The target was a small monomeric GTPase from Digenea.

Target sequence: MRRTIRGKCVVLATTGKSALVQMFVSDGREFPRNYCMSVSAELVLKDILITDANDTVEMFIYTLPGKSVFSELLDKCVDQINMLIVVFDVTDKASFSYAESTLSKYCEGPQDMHLPTVLIGNKTDLEARRIITSVDGERLAKSFSIPFYETSAKEAVGIEAPFHYLAKEYHNLYLKKIEKFQTMI

Starting minibinder sequence: GLREKAKNHPKTKGMSDEEAVAWLYEELQEGYYMRLEALRQSPEYKKMSDEDLEEFKDSVLLEEAEKVLNQ

In silico complex, binder last:
């Protein structure tokens, strides 16, 4: 019997809309924003099947424009966010520094406040001059015990993997919470 | 208790016991998060230990579940 499990996913990027986010948004639907997000946030709904449990994660994906909006909104509603995606541009050192500070702020919290998170190195132009290596991205992600993905707008391949990882991690946390709830009632 | 009320609720007719509990857990979520948001905005929140917060979350879950089942 399939369950539909709703989860809120926030995508943080320093350069506004990334090619990755635009590619993913073009395959989804927009919904009115009314939770903890600003009116400038974009919302996409995507269903992700968790095959081994026969459950579906209905992922509400919020993309936040601008760096200052990210910080203020996240501080107000971190408890209501279920999944986090931090994106940097492999050609932009400032975006990598922002990704590190963002991870330090939201991924070093209490153990009971685990927030499934991924780090994405976006390659908007692979022929351009990369300055952040895959090793740099892997090392940063490893220091926070999260996975690292590299993506390319040109290839469109592998764009689903970070979302499927997050849905699976969130599903695992959901199962623990509902199991506890079952013991309480 | 609440588990038996969930199994016998009109909206869970034809559901397994596990399905009825999952239905209840999902129905309570909106109220649960509204109350967490209200707490987070309160001065009391900054003074809460992790233990205090967990106890508050557990009590709110049960209260919201009861509200769903009594409506």
């Amino acid at each position: 019997m399939r369950r539909t499990i709703r989860g809120k996913c926030v995508v943080l990027a320093t350069t506004g809309k990334s090619a990755l986010v635009q590619m993913f948004v073009s395959d989804g639907r927009e919904f009115p924003r009314n939770y903890c997000m600003s009116v400038s946030a974009e919302l996409v709904l995507k269903d992700i099947l968790i095959t081994d449990a026969n459950d579906t994660v209905e992922m509400f994906i919020y993309t936040l424009p601008g760096k200052s909006v990210f910080s203020e909104l996240l501080d107000k509603c971190v408890d209501q966010i279920n999944m986090l995606i931090v994106v940097f541009d492999v050609t932009d050192k400032a975006s990598f520094s922002y990704a590190e500070s963002t991870l330090s702020k939201y991924c070093e919290g209490p153990q009971d406040m685990h927030l499934p998170t991924v780090l994405i190195g976006n390659k908007t132009d692979l022929e351009a001059r990369r300055i952040i290596t895959s090793v740099d991205g892997e090392r940063l992600a490893k220091s926070f015990s999260i996975p690292f993905y590299e993506t390319s707008a040109k290839e469109a391949v592998g764009i689903e993997a970070p979302f499927h990882y997050l849905a699976k991690e969130y599903h695992n946390l959901y199962l623990k919470k509902i199991e506890k709830f079952q013991t309480m009632i | 208790g609440l588990r038996e009320k969930a199994k016998n609720h009109p909206k869970t007719k034809g559901m397994s016991d596990e399905e009825a509990v999952a239905w209840l857990y999902e129905e309570l979520q909106e109220g649960y998060y509204m109350r967490l948001e209200a707490l987070r905005q309160s001065p009391e929140y900054k003074k809460m230990s992790d233990e205090d917060l967990e106890e508050f979350k557990d009590s709110v879950l049960l209260e919201e579940a009861e509200k769903v089942l009594n409506q």

All structures here were predicted, and every verdict on binding was computed from their interfaces rather than measured.

The first variant was p.Tyr33Asp + p.Tyr45Trp. On the binder's second helix, Tyr33 had grazed the target's Asp79, Gln80 and Asn82, while Tyr45, on the third, had no lasting partner. The variant ranked lower than the starting design, which remained the current lead. The binder shifted, with Trp45 against target Gly109 and Pro110 and Asp33 just reaching Asp79. Placing a carboxylate near another may have been unfavorable, but the effects of the two mutations could not be separated.

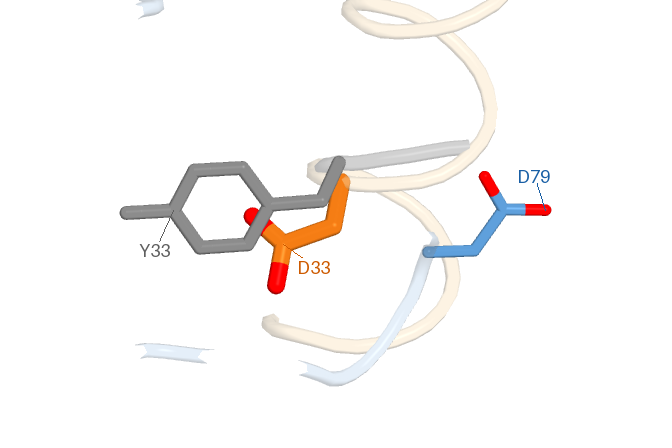
The p.Tyr33Asp site with target Asp79, the old binder laid onto the new pose (old side chain gray, new one orange, target blue). Only one of the repeated predictions is pictured each time, with dashes for its possible hydrogen bonds; the text goes by what most predictions agree on, which may be fewer bonds.

In p.Leu24Phe + p.Leu61Met, both mutations lay near the target's Phe181, which binder Leu24 had packed against and Leu61 had only brushed. The modelled interaction got weaker. Met61 now rested on Phe181, but Phe24 made no consistent contact, and binder Glu26 stopped packing against target Tyr174. A rigid ring may have fitted poorly in the space that leucine had filled.

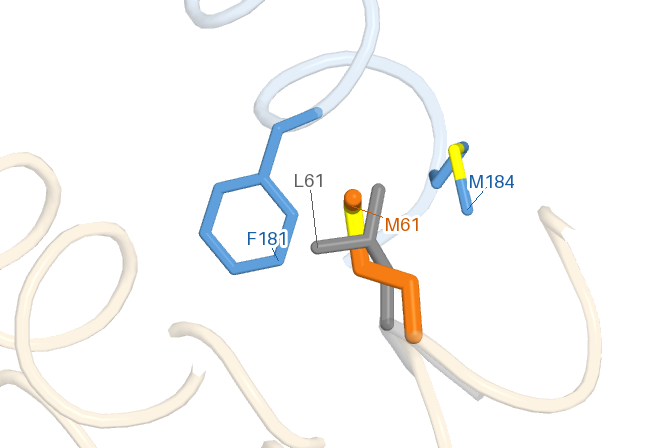
The p.Leu61Met mutation beside target Phe181 and Met184.

Next, p.Asp58Glu lengthened an acid on the binder's fourth helix that had formed a salt bridge with target Lys180 and leaned on Met184. Predicted binding was essentially unchanged, and the mutation was not kept. Glutamate preserved both contacts, suggesting that these flexible partners could accommodate an extra methylene.

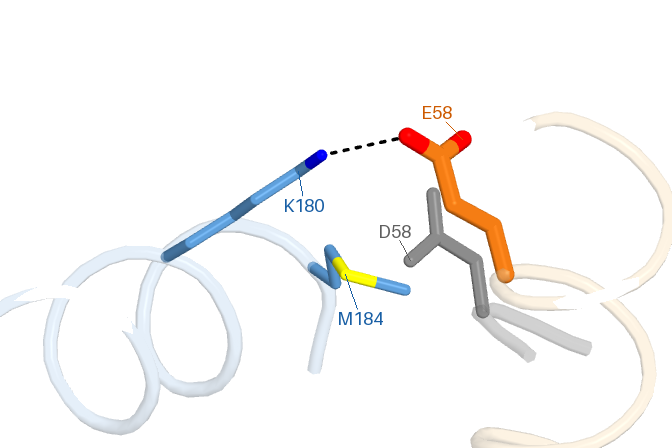
The p.Asp58Glu mutation with target Lys180 and Met184.

The mutation p.Glu18Ala trimmed a second-helix glutamate that had no regular contact with the target. This variant scored level with the current lead, which stayed in place. Ala18 lay against the target's Met1, but a small contact with a probably mobile chain end seemed to be worth little.

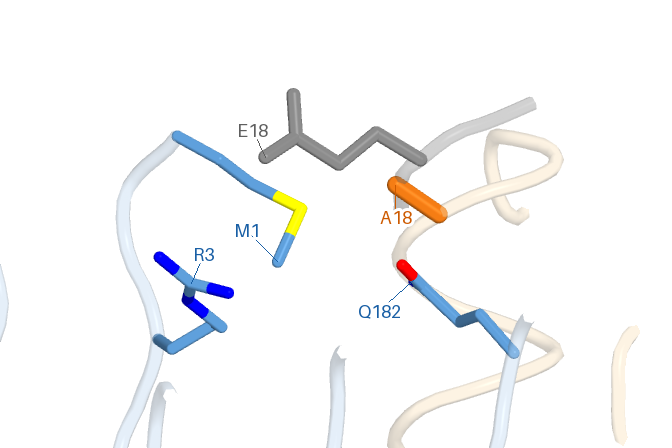
The p.Glu18Ala site with target Met1, Arg3 and Gln182.

Farther along that helix, p.Glu37Phe replaced an acid that had only skimmed target Gln80. It was predicted to strengthen binding, and the variant became the current lead. Phe37 packed against the target's Lys76 and Cys77. Around it, binder Gln41 reached Lys76, and binder Arg40 and Lys57 formed salt bridges with target Asp79, although the bridge from binder Glu54 to target Lys180 was lost. The ring probably covered the cysteine and the aliphatic stem of the lysine as a carboxylate could not. The Arg40 bridge alone was an unlikely explanation, since it had also appeared in the preceding three variants without a gain.

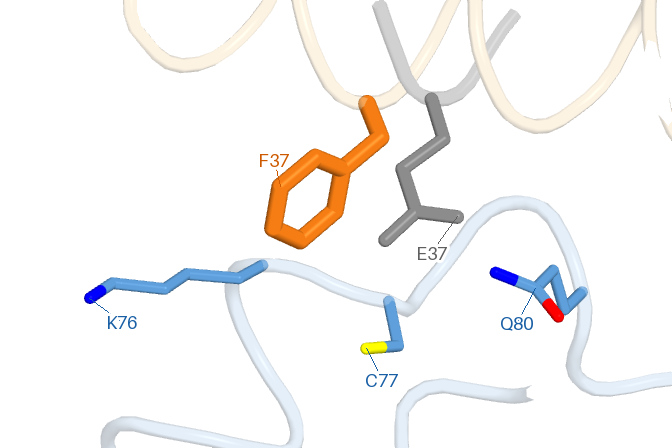
The p.Glu37Phe mutation with target Lys76, Cys77 and Gln80.

With Phe37 carried forward, p.Arg40Tyr exchanged the arginine that had lain across target Val78 and Asp79 and paired with the latter's charge. The variant scored far below the current lead. The pose moved, taking Tyr40 over to target Pro110 and Met113, while binder Leu36, Phe37 and Gln41 came away from Asp79, Cys77 and Lys76, respectively. Arginine apparently helped hold this stretch of helix in register, something a neutral aromatic could not do opposite an aspartate.

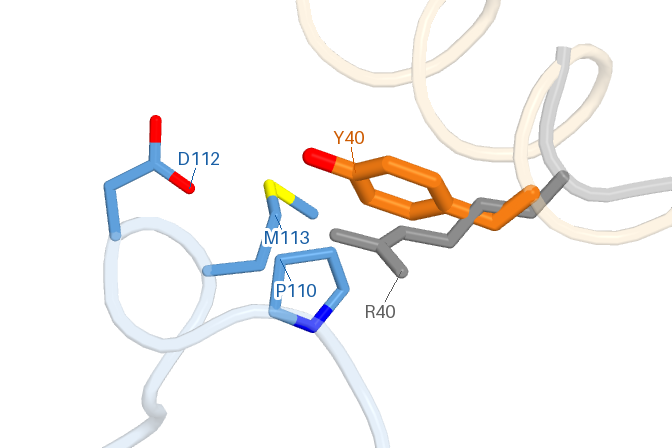
The p.Arg40Tyr site with target Pro110, Asp112 and Met113, the old binder superposed on the new pose.

The variant p.Arg40Tyr + p.Ala65Leu combined the same replacement of Asp79's partner with enlargement of an alanine that had sat against target Phe181. It was predicted to bind much more weakly. No reliable placement of the binder emerged, so there were no new contacts to interpret. Tyr40 had been very costly by itself, which left the effect of Leu65 unknown.

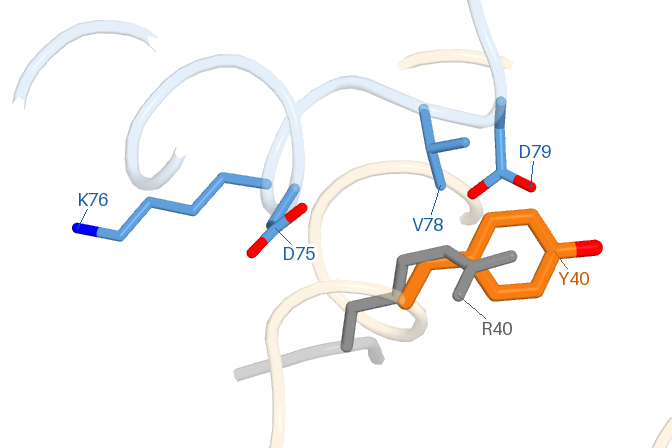
The p.Arg40Tyr site with target Asp75, Lys76, Val78 and Asp79, the variant superposed on the earlier pose.

In p.Leu36Phe + p.Arg40Gln, both original residues had packed against target Asp79, with Arg40 also supplying its salt bridge and touching Val78. The pair was predicted to weaken binding. Phe36 still met Asp79, but Gln40 hardly reached it or Lys76, and binder Tyr33 and Gln41 lost their packing on Asp79 and Lys76, respectively. Glutamine can hydrogen-bond but carries no charge, so the result again fitted a need for arginine, though Phe36 may have contributed.

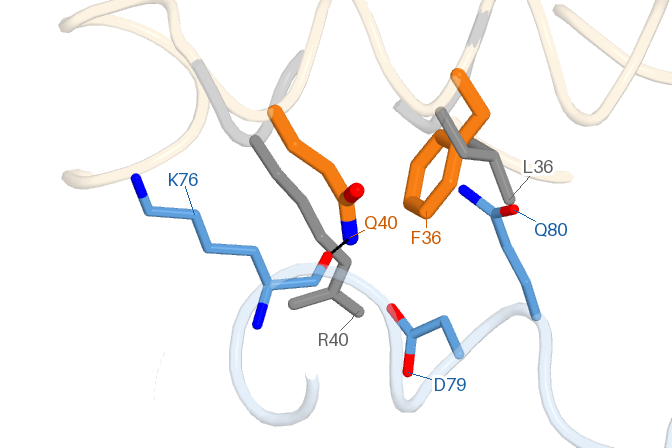
The p.Leu36Phe + p.Arg40Gln pair with target Lys76, Asp79 and Gln80, the old binder laid onto the new pose.

The single mutation p.Leu24Met returned to a binder leucine that had rested on target Phe181. The ranking hardly moved, and leucine was retained. Methionine made the same contact, presumably because a flexible hydrophobic chain of similar volume could adapt to the same space.

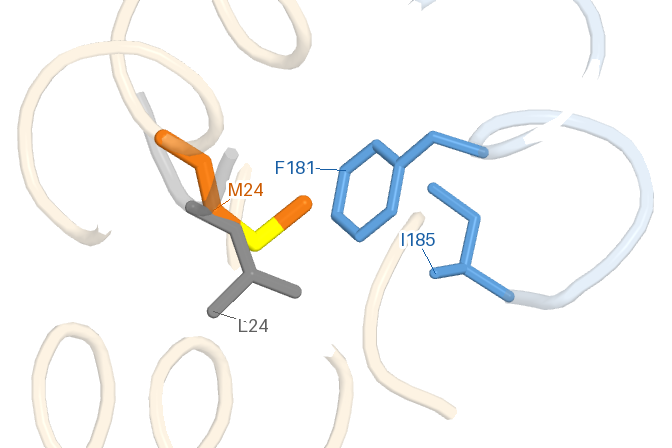
The p.Leu24Met mutation with target Phe181 and Ile185.

Then came p.Arg3Glu + p.Leu36Phe. On the binder's first helix, Arg3 had hydrogen-bonded to the backbone of target Gln182 and lain along Ile185, while Leu36 had contacted Asp79. The variant ranked lower than the current lead. Glu3 still touched Ile185 and made a hydrogen bond to Gln182, and Phe36 stayed on Asp79, but binder Phe37 left target Cys77, Gln41 left Lys76, and Glu19 left Met1. Both Phe36 variants had lost the Gln41 contact, hinting that the ring disturbed its neighbors, although an acid near the end of the target chain could also have cost something.

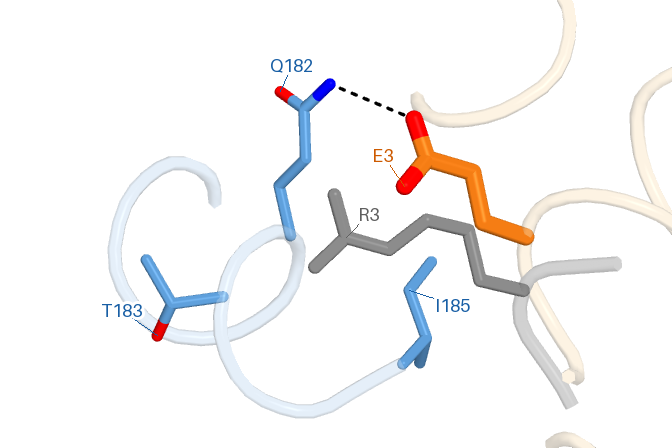
The p.Arg3Glu site with target Gln182, Thr183 and Ile185.

The variant p.Arg3Met + p.Tyr33Phe altered the same arginine at target Gln182 and Ile185, along with a tyrosine that in the current lead packed against target Asp79 and Gln80. The modelled interaction got stronger, and both mutations were carried forward. Met3 gave up the backbone hydrogen bond but stayed on Ile185, and Phe33 kept Gln80. Binder Arg40 no longer packed against Asp79, though their salt bridge survived. Both new side chains offered packing with fewer polar atoms to strip of water, a plausible benefit, but neither was tested alone.

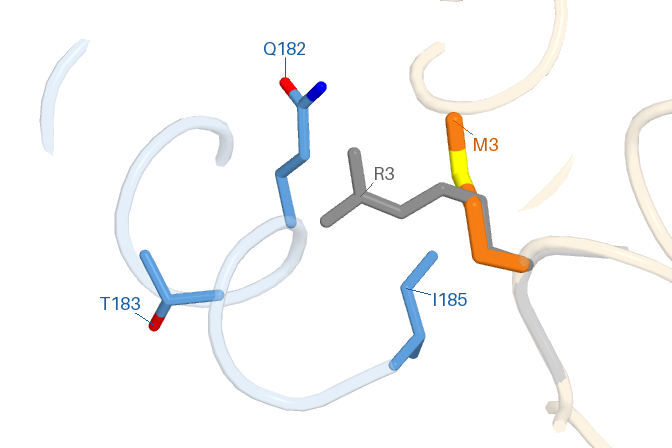
The p.Arg3Met site with target Gln182, Thr183 and Ile185.

On this background, p.Met34Lys put a charge at a second-helix position that had not engaged the target. The variant scored about the same as the current lead and was set aside. Lys34 found no steady partner either, which probably explained the indifference.

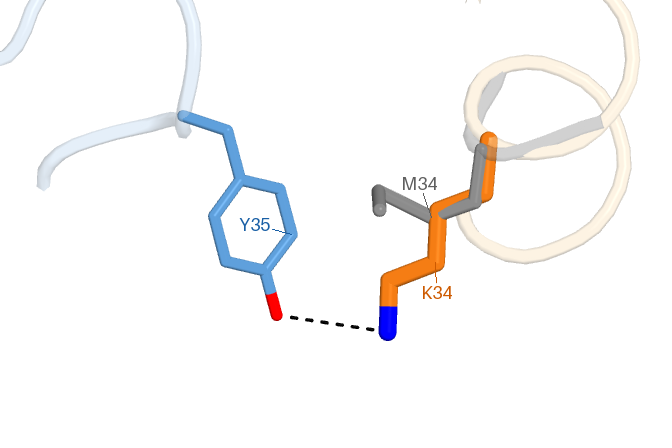
The p.Met34Lys mutation with target Tyr35.

In p.Leu24Tyr + p.Leu53Phe, aromatics replaced the leucine on target Phe181 and a fourth-helix leucine with no persistent target contact. Predicted binding became far weaker. Tyr24 lay against Phe181 and Ile185, binder Val21 lost its hold on Ile185, and Phe53 only grazed target Asp79. Tyrosine may have crowded Val21, in keeping with position 24 tolerating methionine while both variants with a ring there ranked lower. The contacts did not explain the size of the drop, however, and Phe53 could have shared in it.

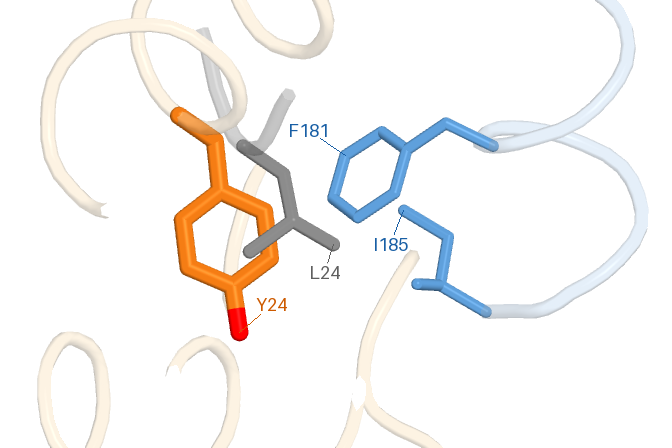
The p.Leu24Tyr mutation with target Phe181 and Ile185.

The next pair, p.Ala22Leu + p.Gln41Asn, enlarged an alanine that had just reached target Ile178 and shortened the glutamine lying on target Lys76. It ranked far lower than the current lead. Leu22 packed against the target's Tyr174 and Ile178, but Asn41 lost contact, and binder Leu36, Phe37 and Arg40 separated from target Asp79, Lys76 and Val78, respectively. Added bulk at one end of the helix may have levered the other end away, or asparagine may simply have been too short to secure it.

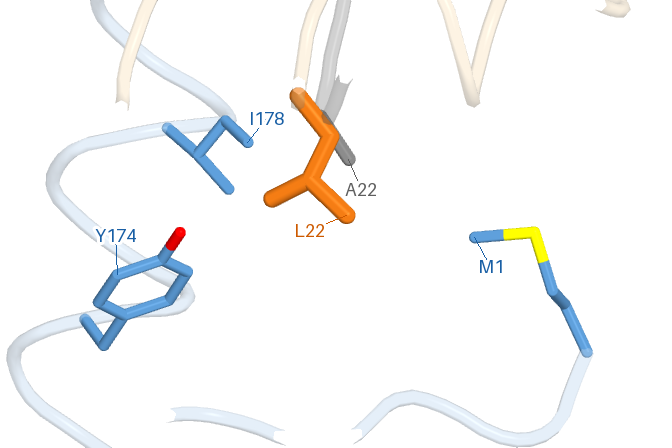
The p.Ala22Leu site with target Met1, Tyr174 and Ile178.

With p.Gln41Asp, the glutamine on target Lys76 was changed by itself. The mutation was predicted to weaken binding. Asp41 formed a salt bridge with Lys76 in place of the earlier packing, and binder Arg40 came off target Val78. An ion pair at the surface often barely repays the cost of shedding water, and the two shorter replacements together suggested that glutamine's reach mattered more than complementary charge.

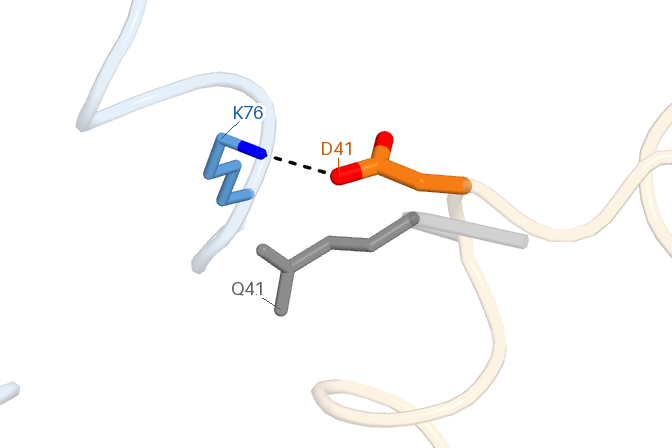
The p.Gln41Asp site with target Lys76, the old binder overlaid on the new pose.

The variant p.Leu2Ile + p.Leu36Met made conservative changes to leucines that had touched target Ile185 and Asp79, respectively. It scored below the current lead. Ile2 kept its contact, whereas Met36 had no stable one, and binder Arg40 moved its packing from Val78 to Asp79. New contacts from binder Ala22 to target Arg3 and from binder Glu26 to target Arg6, the latter a salt bridge, did not compensate. Position 36 looked the likelier cause, although it was never mutated alone.

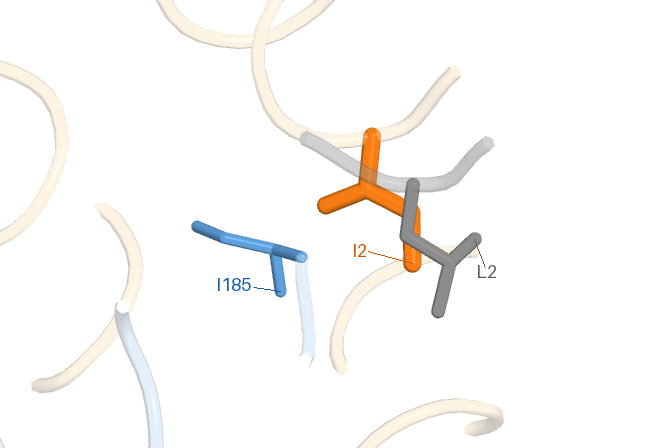
The p.Leu2Ile mutation with target Ile185.

The charge reversal p.Glu18Arg affected a glutamate that in the current lead lightly touched the target's Arg3. It made no appreciable difference to predicted binding and was not adopted. Arg18 sat near that target arginine, like charge beside like, perhaps with enough water around them to screen the repulsion. As with alanine earlier, the position seemed peripheral.

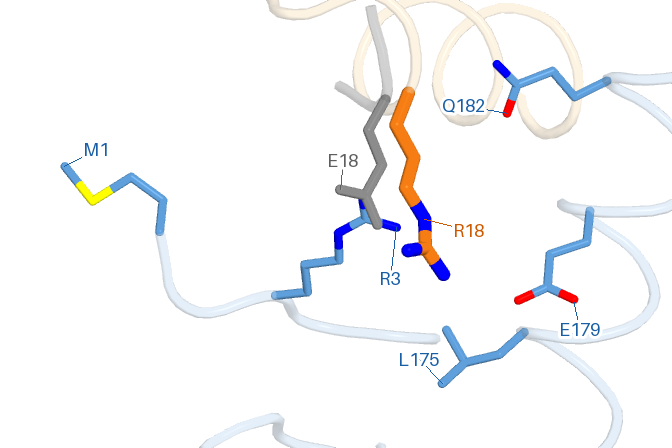
The p.Glu18Arg site with target Met1, Arg3, Leu175, Glu179 and Gln182.

In p.Phe33His, a smaller, polar ring replaced the one resting on target Gln80. The variant ranked alongside the current lead, so phenylalanine stayed. His33 packed against target Asp79 and Gln80 and hydrogen-bonded to the Asp79 backbone, and binder Arg40 regained its packing on Asp79. The added bond may have just offset the cost of burying a more polar ring.

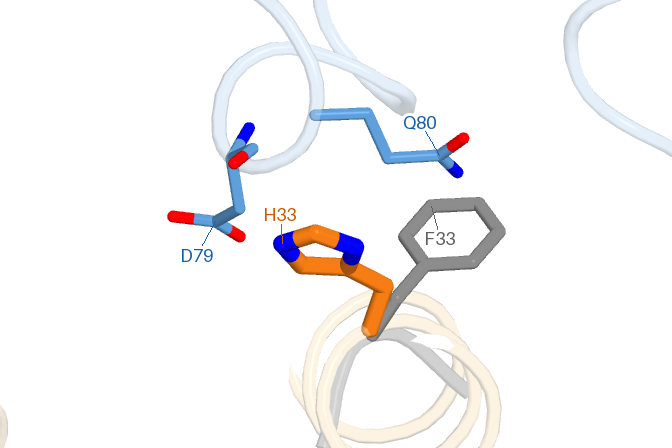
The p.Phe33His mutation with target Asp79 and Gln80.

The best design overall was therefore p.Arg3Met + p.Tyr33Phe + p.Glu37Phe, which was predicted to bind more tightly than the starting design and had a confidently modelled interface.

Final sequence: GLMEKAKNHPKTKGMSDEEAVAWLYEELQEGYFMRLFALRQSPEYKKMSDEDLEEFKDSVLLEEAEKVLNQ

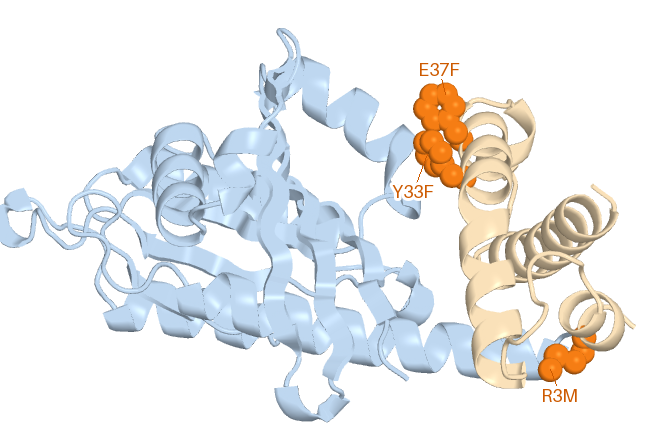
The whole final complex, with the target pale blue, the binder pale orange and the side chains that differ from the start as orange spheres.

Taken together, the predictions favored a binder that covered two patches. At the target's C-terminal end, Ile178, Phe181, Met184 and Ile185 were met by a hydrophobic face of binder Leu2, Met3, Val21, Leu24, Tyr25, Leu28, Leu61, Leu62 and Ala65, with leucine or methionine suiting position 24. At its rim, binder Glu26 hydrogen-bonded to target Tyr174, and either acid at binder position 58 paired with target Lys180.

At the second patch, target Lys76 to Gln80, the predictions favored phenylalanine at binder position 37 over Lys76 and Cys77, arginine at 40 joining binder Lys57 around Asp79, and glutamine at 41 reaching Lys76. Phenylalanine and histidine served equally at 33, and paired mutations pointed to keeping leucine at 36. Binder positions 18 and 34 were indifferent to the changes tried. The clearest things to avoid were replacing Arg40 with a neutral residue and shortening Gln41, even to gain a salt bridge. Rings at 24 and extra bulk at 22 also looked unfavorable, though they were seen only alongside other mutations.